The target is an N-acetyltransferase domain-containing protein from Roseateles.

Target sequence: MGCAALTVRQSVDRARSLALIERAAAFEVTGGVTVNDLVNGCALFDVVDGEGRAVAAFALRVDQFEAGRQLSVTAAGGEGDNGATEAMAAWCERQAGEHIGARVLTCQTRRRGLVRRLERQGYRVTGYVLSKEI

Starting nanobody binder, numbered sequentially along the chain: QVQLVESGGGLVQAGGSLRLSCAASGYTFSNYAMGWFRQAPGKEREGVAAMSGNGLLALYADSVKGRFTISRDKGKNTVYLQMDSLKPEDTATYYCAANNILGLDSDWDHWGQGTQVTVSS

Computed backbone of the complex, before any changes:
């Protein structure tokens, strides 16, 4: 067990949170959107270490569909802390169930390693995004 | 340009309730988050409660959780803050704000003029 536990807090410094997210923006599924596009309409959160330093940040949006509510992680990024993904996922799953009543929690990624990590946590690939340059 | 007008402030005894309203006018995007911030004399402005444009996600400062409730009218550009179990520490000027990102940081794009809330002991 490491000496620092990771926790999730609301963003307190928007510019810093956006900078952390931007570190991974080149790996978003479309490749053509900015961080500002991805976070529009979202709430920002930080993953912080035991010293209170933000090591990752992510953006959440809730949408209502006919089948129910959907919680989406629209963007995430960080400084390469291996525990941040798991902390973020666990926290988002609690919000989805306990506070939002979401039917599903979703994210998109081009990173195959992240897909495999999340599949071991019970996530399922449910689709693909296709693009063509015009 | 978006204009925000707060109302509903006043003087109330500790333990009492107030409901603040904020009406948005001018050009308004349906996706704007709206929120309430407060500033007491000599202190920095702090986020109190904020809500996403579709009303499905709300954030609260820890100091007000369980006591304050943010809401929005469906089909109107109005946001409300129901303040219950008020404490003298809640005394402040309350500002309505609008932004494209939902958060409790004070870096928001559009601000109202403020309404005074005073809680006497």
């Amino acid at each position: 067990m490491g000496c620092a536990a990771l926790t999730v807090r609301q963003s307190v410094d928007r510019a810093r949170s956006l900078a952390l997210i931007e570190r991974a923006a080149a790996f978003e599924v479309t490749g053509g959107v900015t961080v500002n596009d991805l976070v529009n309409g979202c709430a920002l959160f930080d993953v912080v270490d035991g010293e209170g330093r933000a090591v990752a940040a992510f953006a959440l949006r809730v949408d209502q569909f006919e089948a129910g509510r959907q919680l989406s992680v629209t963007a995430a990024g960080g400084e390469g802390d291996n525990g941040a993904t798991e902390a973020m996922a666990a926290w988002c799953e609690r919000q989805a169930g306990e506070h939002i009543g979401a039917r599903v929690l979703t994210c998109q990624t081009r990173r195959r390693g992240l897909v495999r990590r999340l599949e071991r946590q019970g996530y399922r690939v449910t689709g693909y995004v296709l693009s063509k340059e015009i | 340009q978006v204009q925000l007008v707060e109302s509903g402030g006043g003087l109330v005894q500790a333990g009492g309730s107030l409901r603040l309203s904020c009406a948005a006018s001018g050009y308004t995007f349906s996706n704007y988050a709206m929120g309430w911030f407060r500033q007491a004399p000599g202190k920095e402005r702090e986020g109190v409660a904020a809500m996403s444009g579709n009303g499905l996600l709300a954030l609260y400062a820890d100091s007000v959780k369980g006591r304050f409730t943010i809401s929005r009218d469906k089909g109107k550009n109005t946001v409300y803050l129901q303040m219950d179990s008020l404490k003298p520490e809640d005394t402040a000027t309350y500002y309505c704000a609008a932004n494209n990102i939902l958060g409790l940081d004070s870096d928001w794009d559009h601000w109202g003029q403020g309404t005074q809330v005073t809680v006497s002991s």

All structures and outcomes below are computed predictions, and none has been confirmed by experiment.

## Round 1: L56->I and D107->E

Under the binder substitutions L56->I in CDR2 and D107->E in CDR3, the interface with the target is predicted to become weaker. L56 rests against target V62, D63 and Q64, while isoleucine, which branches closer to the backbone, trades D63 for R69. E107 keeps the backbone hydrogen bond and packing with target R14 but loses the salt bridge, despite having the same charge as aspartate. Either substitution could be responsible, and the starting design remains the baseline.

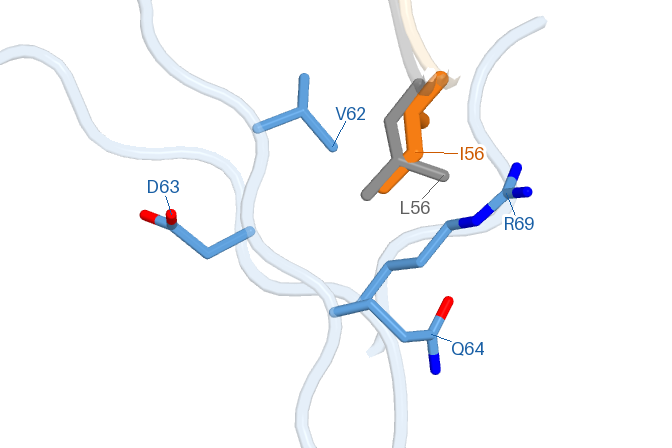
L56->I beside target V62, D63, Q64 and R69, with the old side chain in gray, the new one in orange and target residues in blue. These views use one predicted model apiece and draw its polar contacts as dashes; the discussion ignores those that don't recur across predictions.

## Round 2: L102->I and L104->N

For the variant with L102->I and L104->N, both in CDR3, the predicted binding affinity improves greatly. L102 lies against target A43 and forms a backbone-to-backbone hydrogen bond with C42. I102 keeps both and also pairs with the backbone of target L44. At position 104, leucine's packing against target Q10 gives way to a backbone-to-backbone hydrogen bond with S11. Binder D107, meanwhile, loses its packing and salt bridge with R14.

The new bonds belong to the main chain, so the side chains may help by shaping the loop. Isoleucine favors extended conformations, and asparagine is comfortable in turns. This round cannot separate their effects, and both enter the baseline.

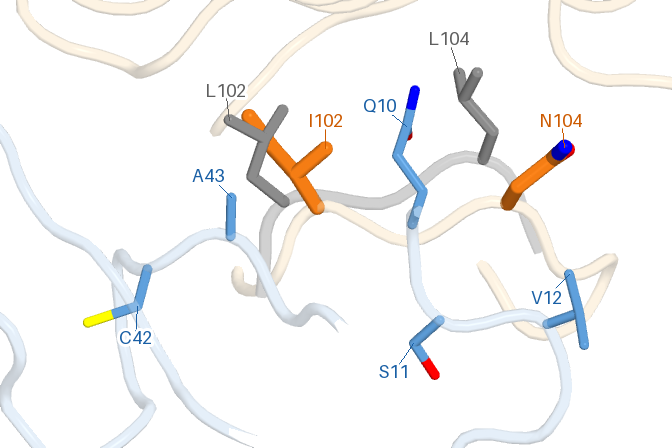
L102->I and L104->N with target Q10, S11, V12, C42 and A43.

## Round 3: N54->V

The computed outcome of N54->V in CDR2 is a large loss of binding to the target. N54 makes a hydrogen bond to the backbone of target V62, which valine's nonpolar side chain cannot do. That bond may anchor CDR2, although the variant cannot be placed reliably on the target, so its contacts are unknown. The baseline keeps N54.

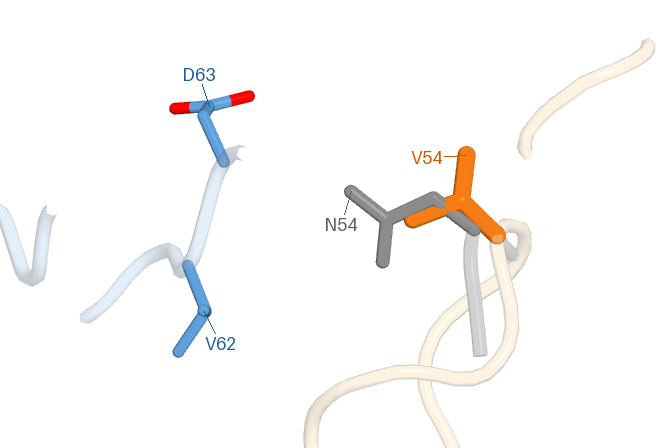
N54->V, laid onto the earlier design's pose, near target V62 and D63.

## Round 4: L56->P

After L56->P in CDR2, predicted binding to the target is sharply reduced. Leucine covers target V62, D63 and Q64, whereas the proline variant yields no trustworthy bound arrangement. Proline has a shorter reach and constrains the backbone, so it plausibly both removes packing and distorts the loop. L56 stays.

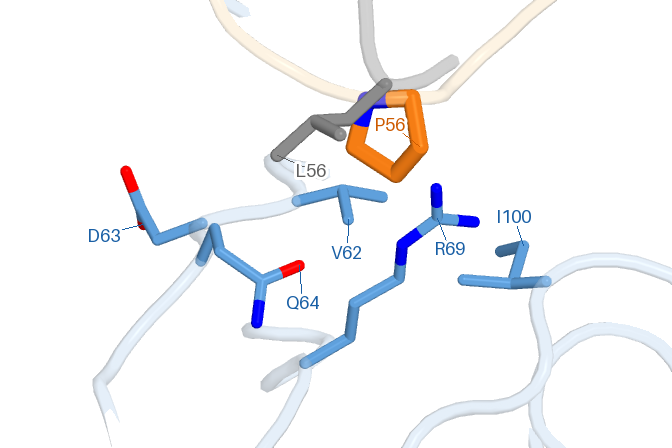
L56->P, superimposed on the earlier design's pose, with target V62, D63, Q64, R69 and I100.

## Round 5: D107->S

With D107->S in CDR3, modelled binding to the target drops. In the baseline, D107 holds target R14 through a backbone hydrogen bond. Serine keeps this and adds a side-chain hydrogen bond to R14, while binder D105 gains contacts with target V12 and the R14 backbone.

These gains do not explain the decline. One possibility is that a negative charge near the arginine helps even without a salt bridge. The baseline retains D107.

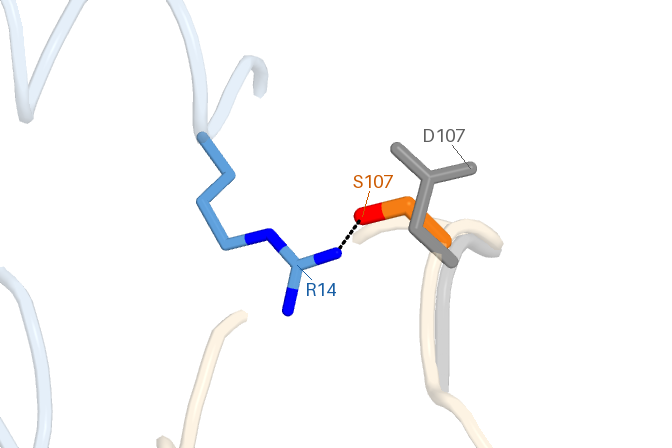
D107->S next to target R14.

## Round 6: L56->Q

Under L56->Q in CDR2, the interface is expected to become weaker. Glutamine preserves leucine's contacts with target V62, D63 and Q64 and adds a hydrogen bond to R69. Binder N54 also gains a hydrogen bond to target D63, and binder D105 settles against target V12.

Again the contacts alone do not account for the result, though a polar amide pays a price for leaving water. Taken with isoleucine and proline, the result suggests that both leucine's shape and its nonpolar character suit this patch. The substitution is dropped.

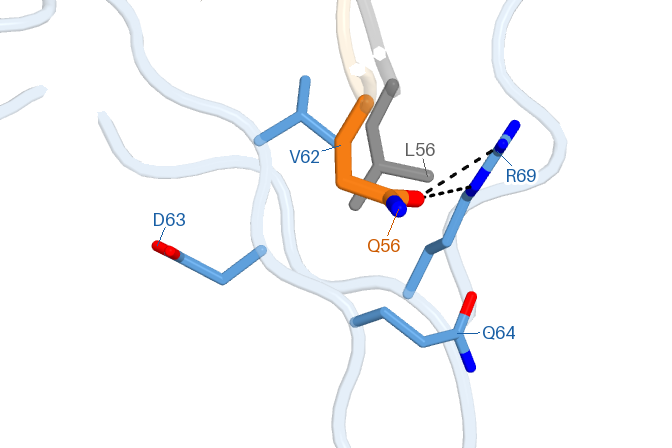
L56->Q among target V62, D63, Q64 and R69.

## Round 7: G103->T

For the G103->T variant, the computed binding affinity improves. Glycine at this CDR3 position only grazes target Q10 and S11. Threonine fits against target S11 and L44 and hydrogen-bonds to R14. Nearby, binder D105 gains a hydrogen bond to the R14 backbone, and D107 regains its packing against that arginine.

Threonine offers both a methyl and a hydroxyl group, which probably lets it fill an underused space lined with nonpolar and polar atoms. T103 joins the baseline.

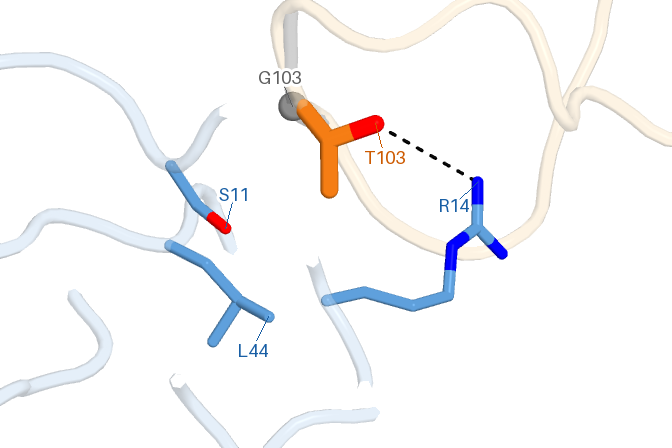
G103->T with target S11, R14 and L44.

## Round 8: N100->K

The predicted outcome of N100->K in CDR3 is no real change in binding. Lysine loses asparagine's hydrogen bond to target N40 but preserves the main-chain pairing with target G41. The side-chain bond therefore appears to contribute little on balance. The baseline keeps N100.

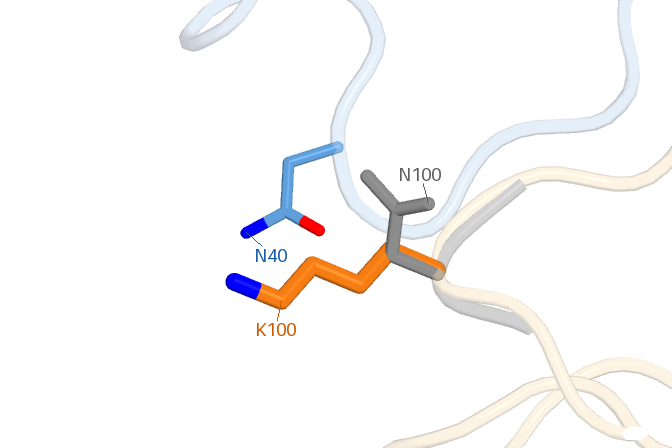
N100->K beside target N40.

## Round 9: L59->I

After L59->I in CDR2, modelled binding is essentially unchanged. Both isomers sit against target Q10 and F45, and binder N104 picks up a contact with Q10. This patch seems to accept either branching pattern in a nonpolar side chain of this size. L59 remains in the baseline.

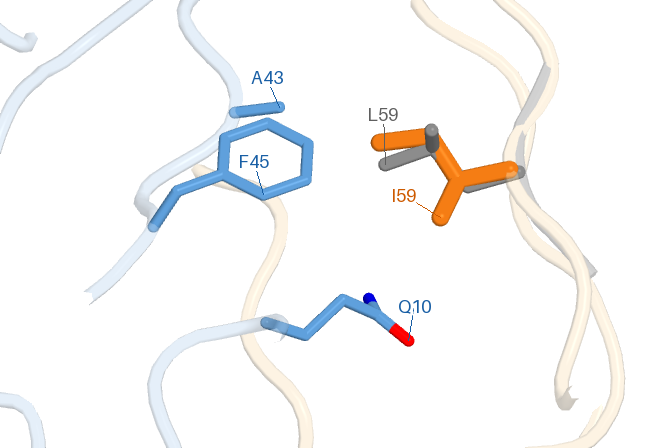
L59->I with target Q10, A43 and F45.

## Round 10: N99->D

With N99->D in CDR3, binding to the target rises, according to the prediction. Asparagine hardly reaches target R14, whereas aspartate forms a salt bridge with it. The two side chains are nearly identical in shape, so the added negative charge is the likely source of the gain. It apparently outweighs the loss of binder D107's backbone hydrogen bond to R14. D99 is carried forward.

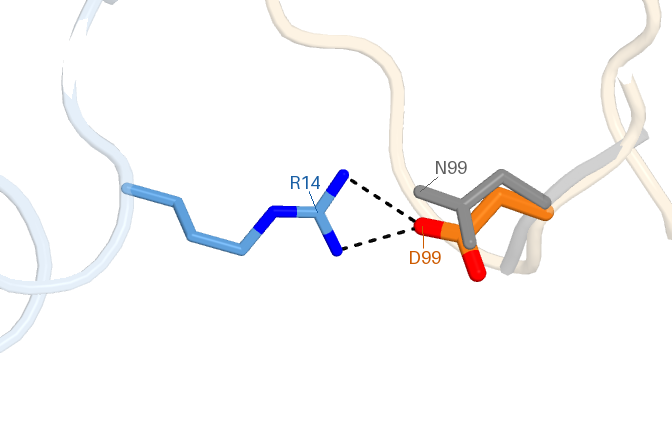
N99->D beside target R14.

## Round 11: D105->Q and D107->E

Under D105->Q and D107->E, both in CDR3, the interface is predicted to weaken. In the current baseline, D105 lies against target V12, hydrogen-bonds to the R14 backbone and forms a salt bridge with the R14 side chain. Neutral glutamine keeps the first two interactions and reaches target D13, but forfeits the salt bridge. D107 leans on R14, while E107 has no lasting contact with the target. Binder T103 also loses its hold on R14.

A general loosening around this arginine is the probable cause, though neither substitution can be singled out. Both aspartates stay.

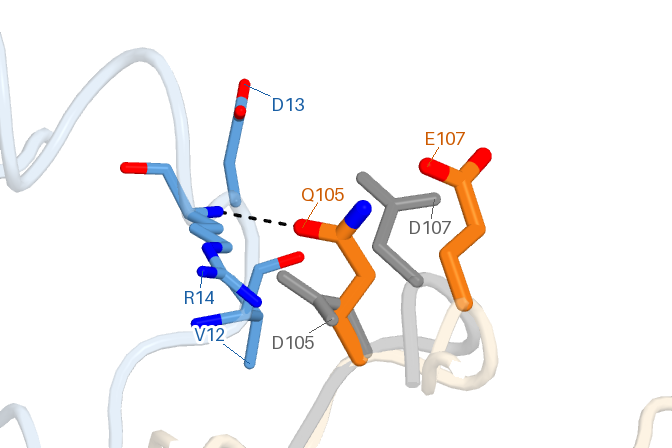
D105->Q and D107->E with target V12, D13 and R14.

## Round 12: I102->L

For the I102->L variant, which restores the starting residue in CDR3, the predicted affinity declines. Isoleucine pairs with the backbones of target C42 and L44 and touches A43, but leucine in this setting maintains no consistent contact. This isolates one substitution from round 2 and supports the idea that branching next to the backbone holds the segment in an extended shape suited to pairing. I102 is retained.

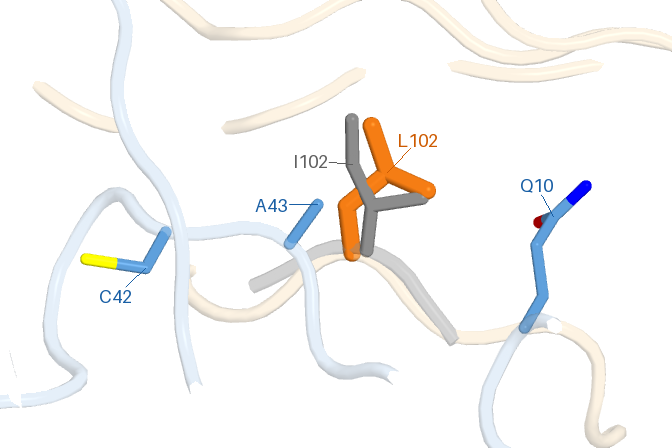
I102->L near target Q10, C42 and A43.

## Round 13: I102->F

The modelled outcome of I102->F in CDR3 is a large loss of binding. Phenylalanine keeps the backbone bonds to target C42 and L44 and the contact with A43, and even adds packing against C42, so the contacts leave the loss unexplained. Like leucine, it lacks isoleucine's branch next to the backbone, and its bulky ring may also be hard to accommodate. The baseline is unchanged.

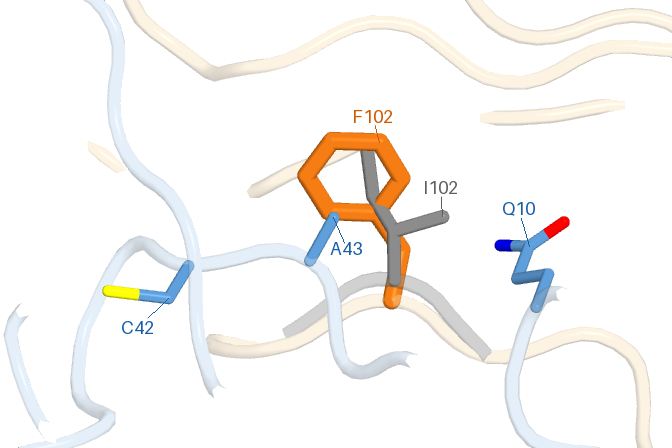
I102->F near target Q10, C42 and A43.

## Round 14: N104->L

After N104->L, a return to the starting residue in CDR3, computed binding is greatly reduced. The main-chain hydrogen bond with target S11 disappears, and leucine only brushes Q10 and S11. Neighboring binder T103 loses its packing against S11 and R14. Binder L57 and L59 gain contacts with target A43, and framework Y60 gains a backbone hydrogen bond to target Q10, which suggests that the binder shifts.

Asparagine probably supports a loop shape that positions both its own backbone and T103. N104 stays.

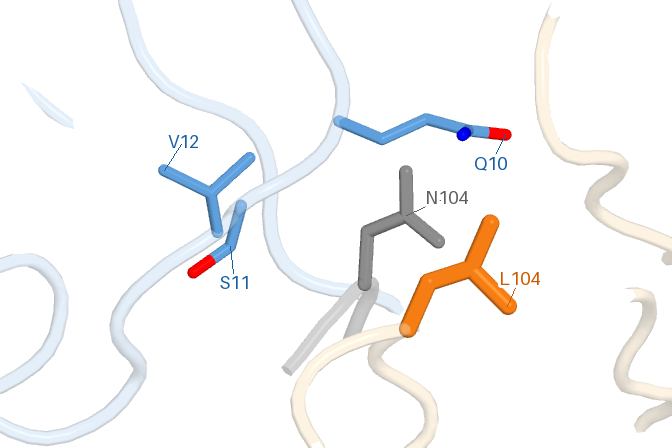
N104->L with target Q10, S11 and V12.

## Round 15: T103->F

With T103->F in CDR3, predicted binding drops. Phenylalanine still meets target S11 and R14 but loses threonine's contact with L44 and its hydrogen bond to R14. Binder D105 also loses its interactions with target V12 and R14, including the salt bridge. The ring has no hydroxyl and is likely too large to fit without displacing nearby residues. The baseline keeps T103.

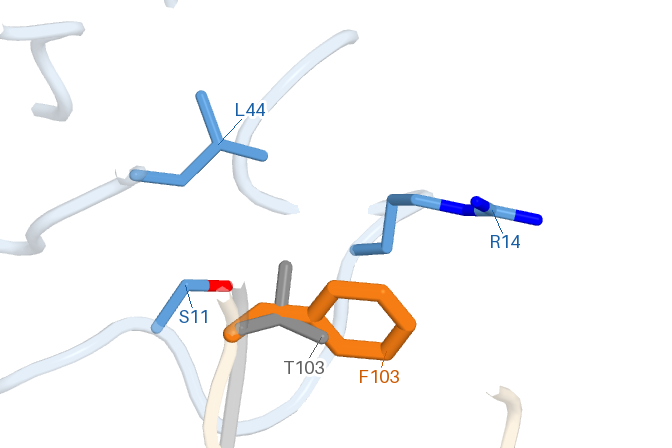
T103->F with target S11, R14 and L44.

## The final design and what the target favors

The best design overall is the baseline set in round 10. It carries N99->D, L102->I, G103->T and L104->N, and is predicted to bind far better than the starting design, with a confidently modelled interface.

Final sequence: QVQLVESGGGLVQAGGSLRLSCAASGYTFSNYAMGWFRQAPGKEREGVAAMSGNGLLALYADSVKGRFTISRDKGKNTVYLQMDSLKPEDTATYYCAADNIITNDSDWDHWGQGTQVTVSS

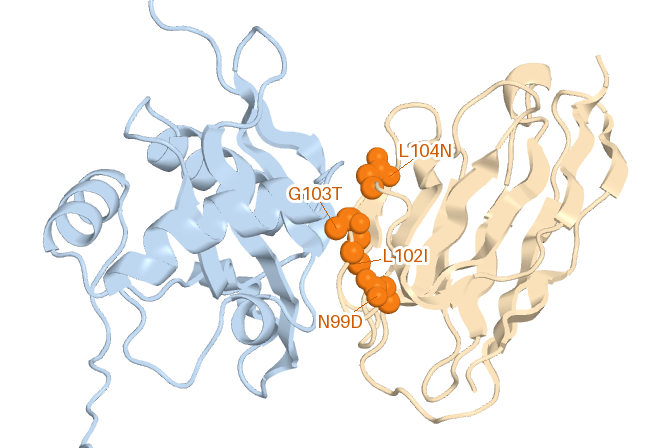
The whole final complex, with the target in pale blue, the binder in pale orange and side chains that differ from the start as orange spheres.

The predictions favor a CDR3 that pairs with the target's backbone: binder N100 with G41, I102 with C42 and L44, and N104 with S11. Isoleucine at 102 and asparagine at 104 appear to support this pairing best among the residues tried. Binder I101, never varied, packs against target R14, V39 and L44.

They also favor compact polar and acidic side chains around target R14. Binder D99 and D105 supply salt bridges, T103 supplies packing and a hydrogen bond, and D107 rests alongside. In CDR2, the preference is for asparagine at 54, bonded to the backbone of target V62, and leucine at 56, lying over V62, D63 and Q64. Isoleucine at binder position 59 and lysine at 100 are tolerated without clear benefit.

The predictions argue against phenylalanine at 102 or 103, leucine at 102 or 104, valine at 54, and isoleucine, glutamine or especially proline at 56. They also disfavor the tested replacements of the aspartates around R14. Extra contacts alone are a poor guide with this target, since several variants gain them and are still predicted to bind more weakly.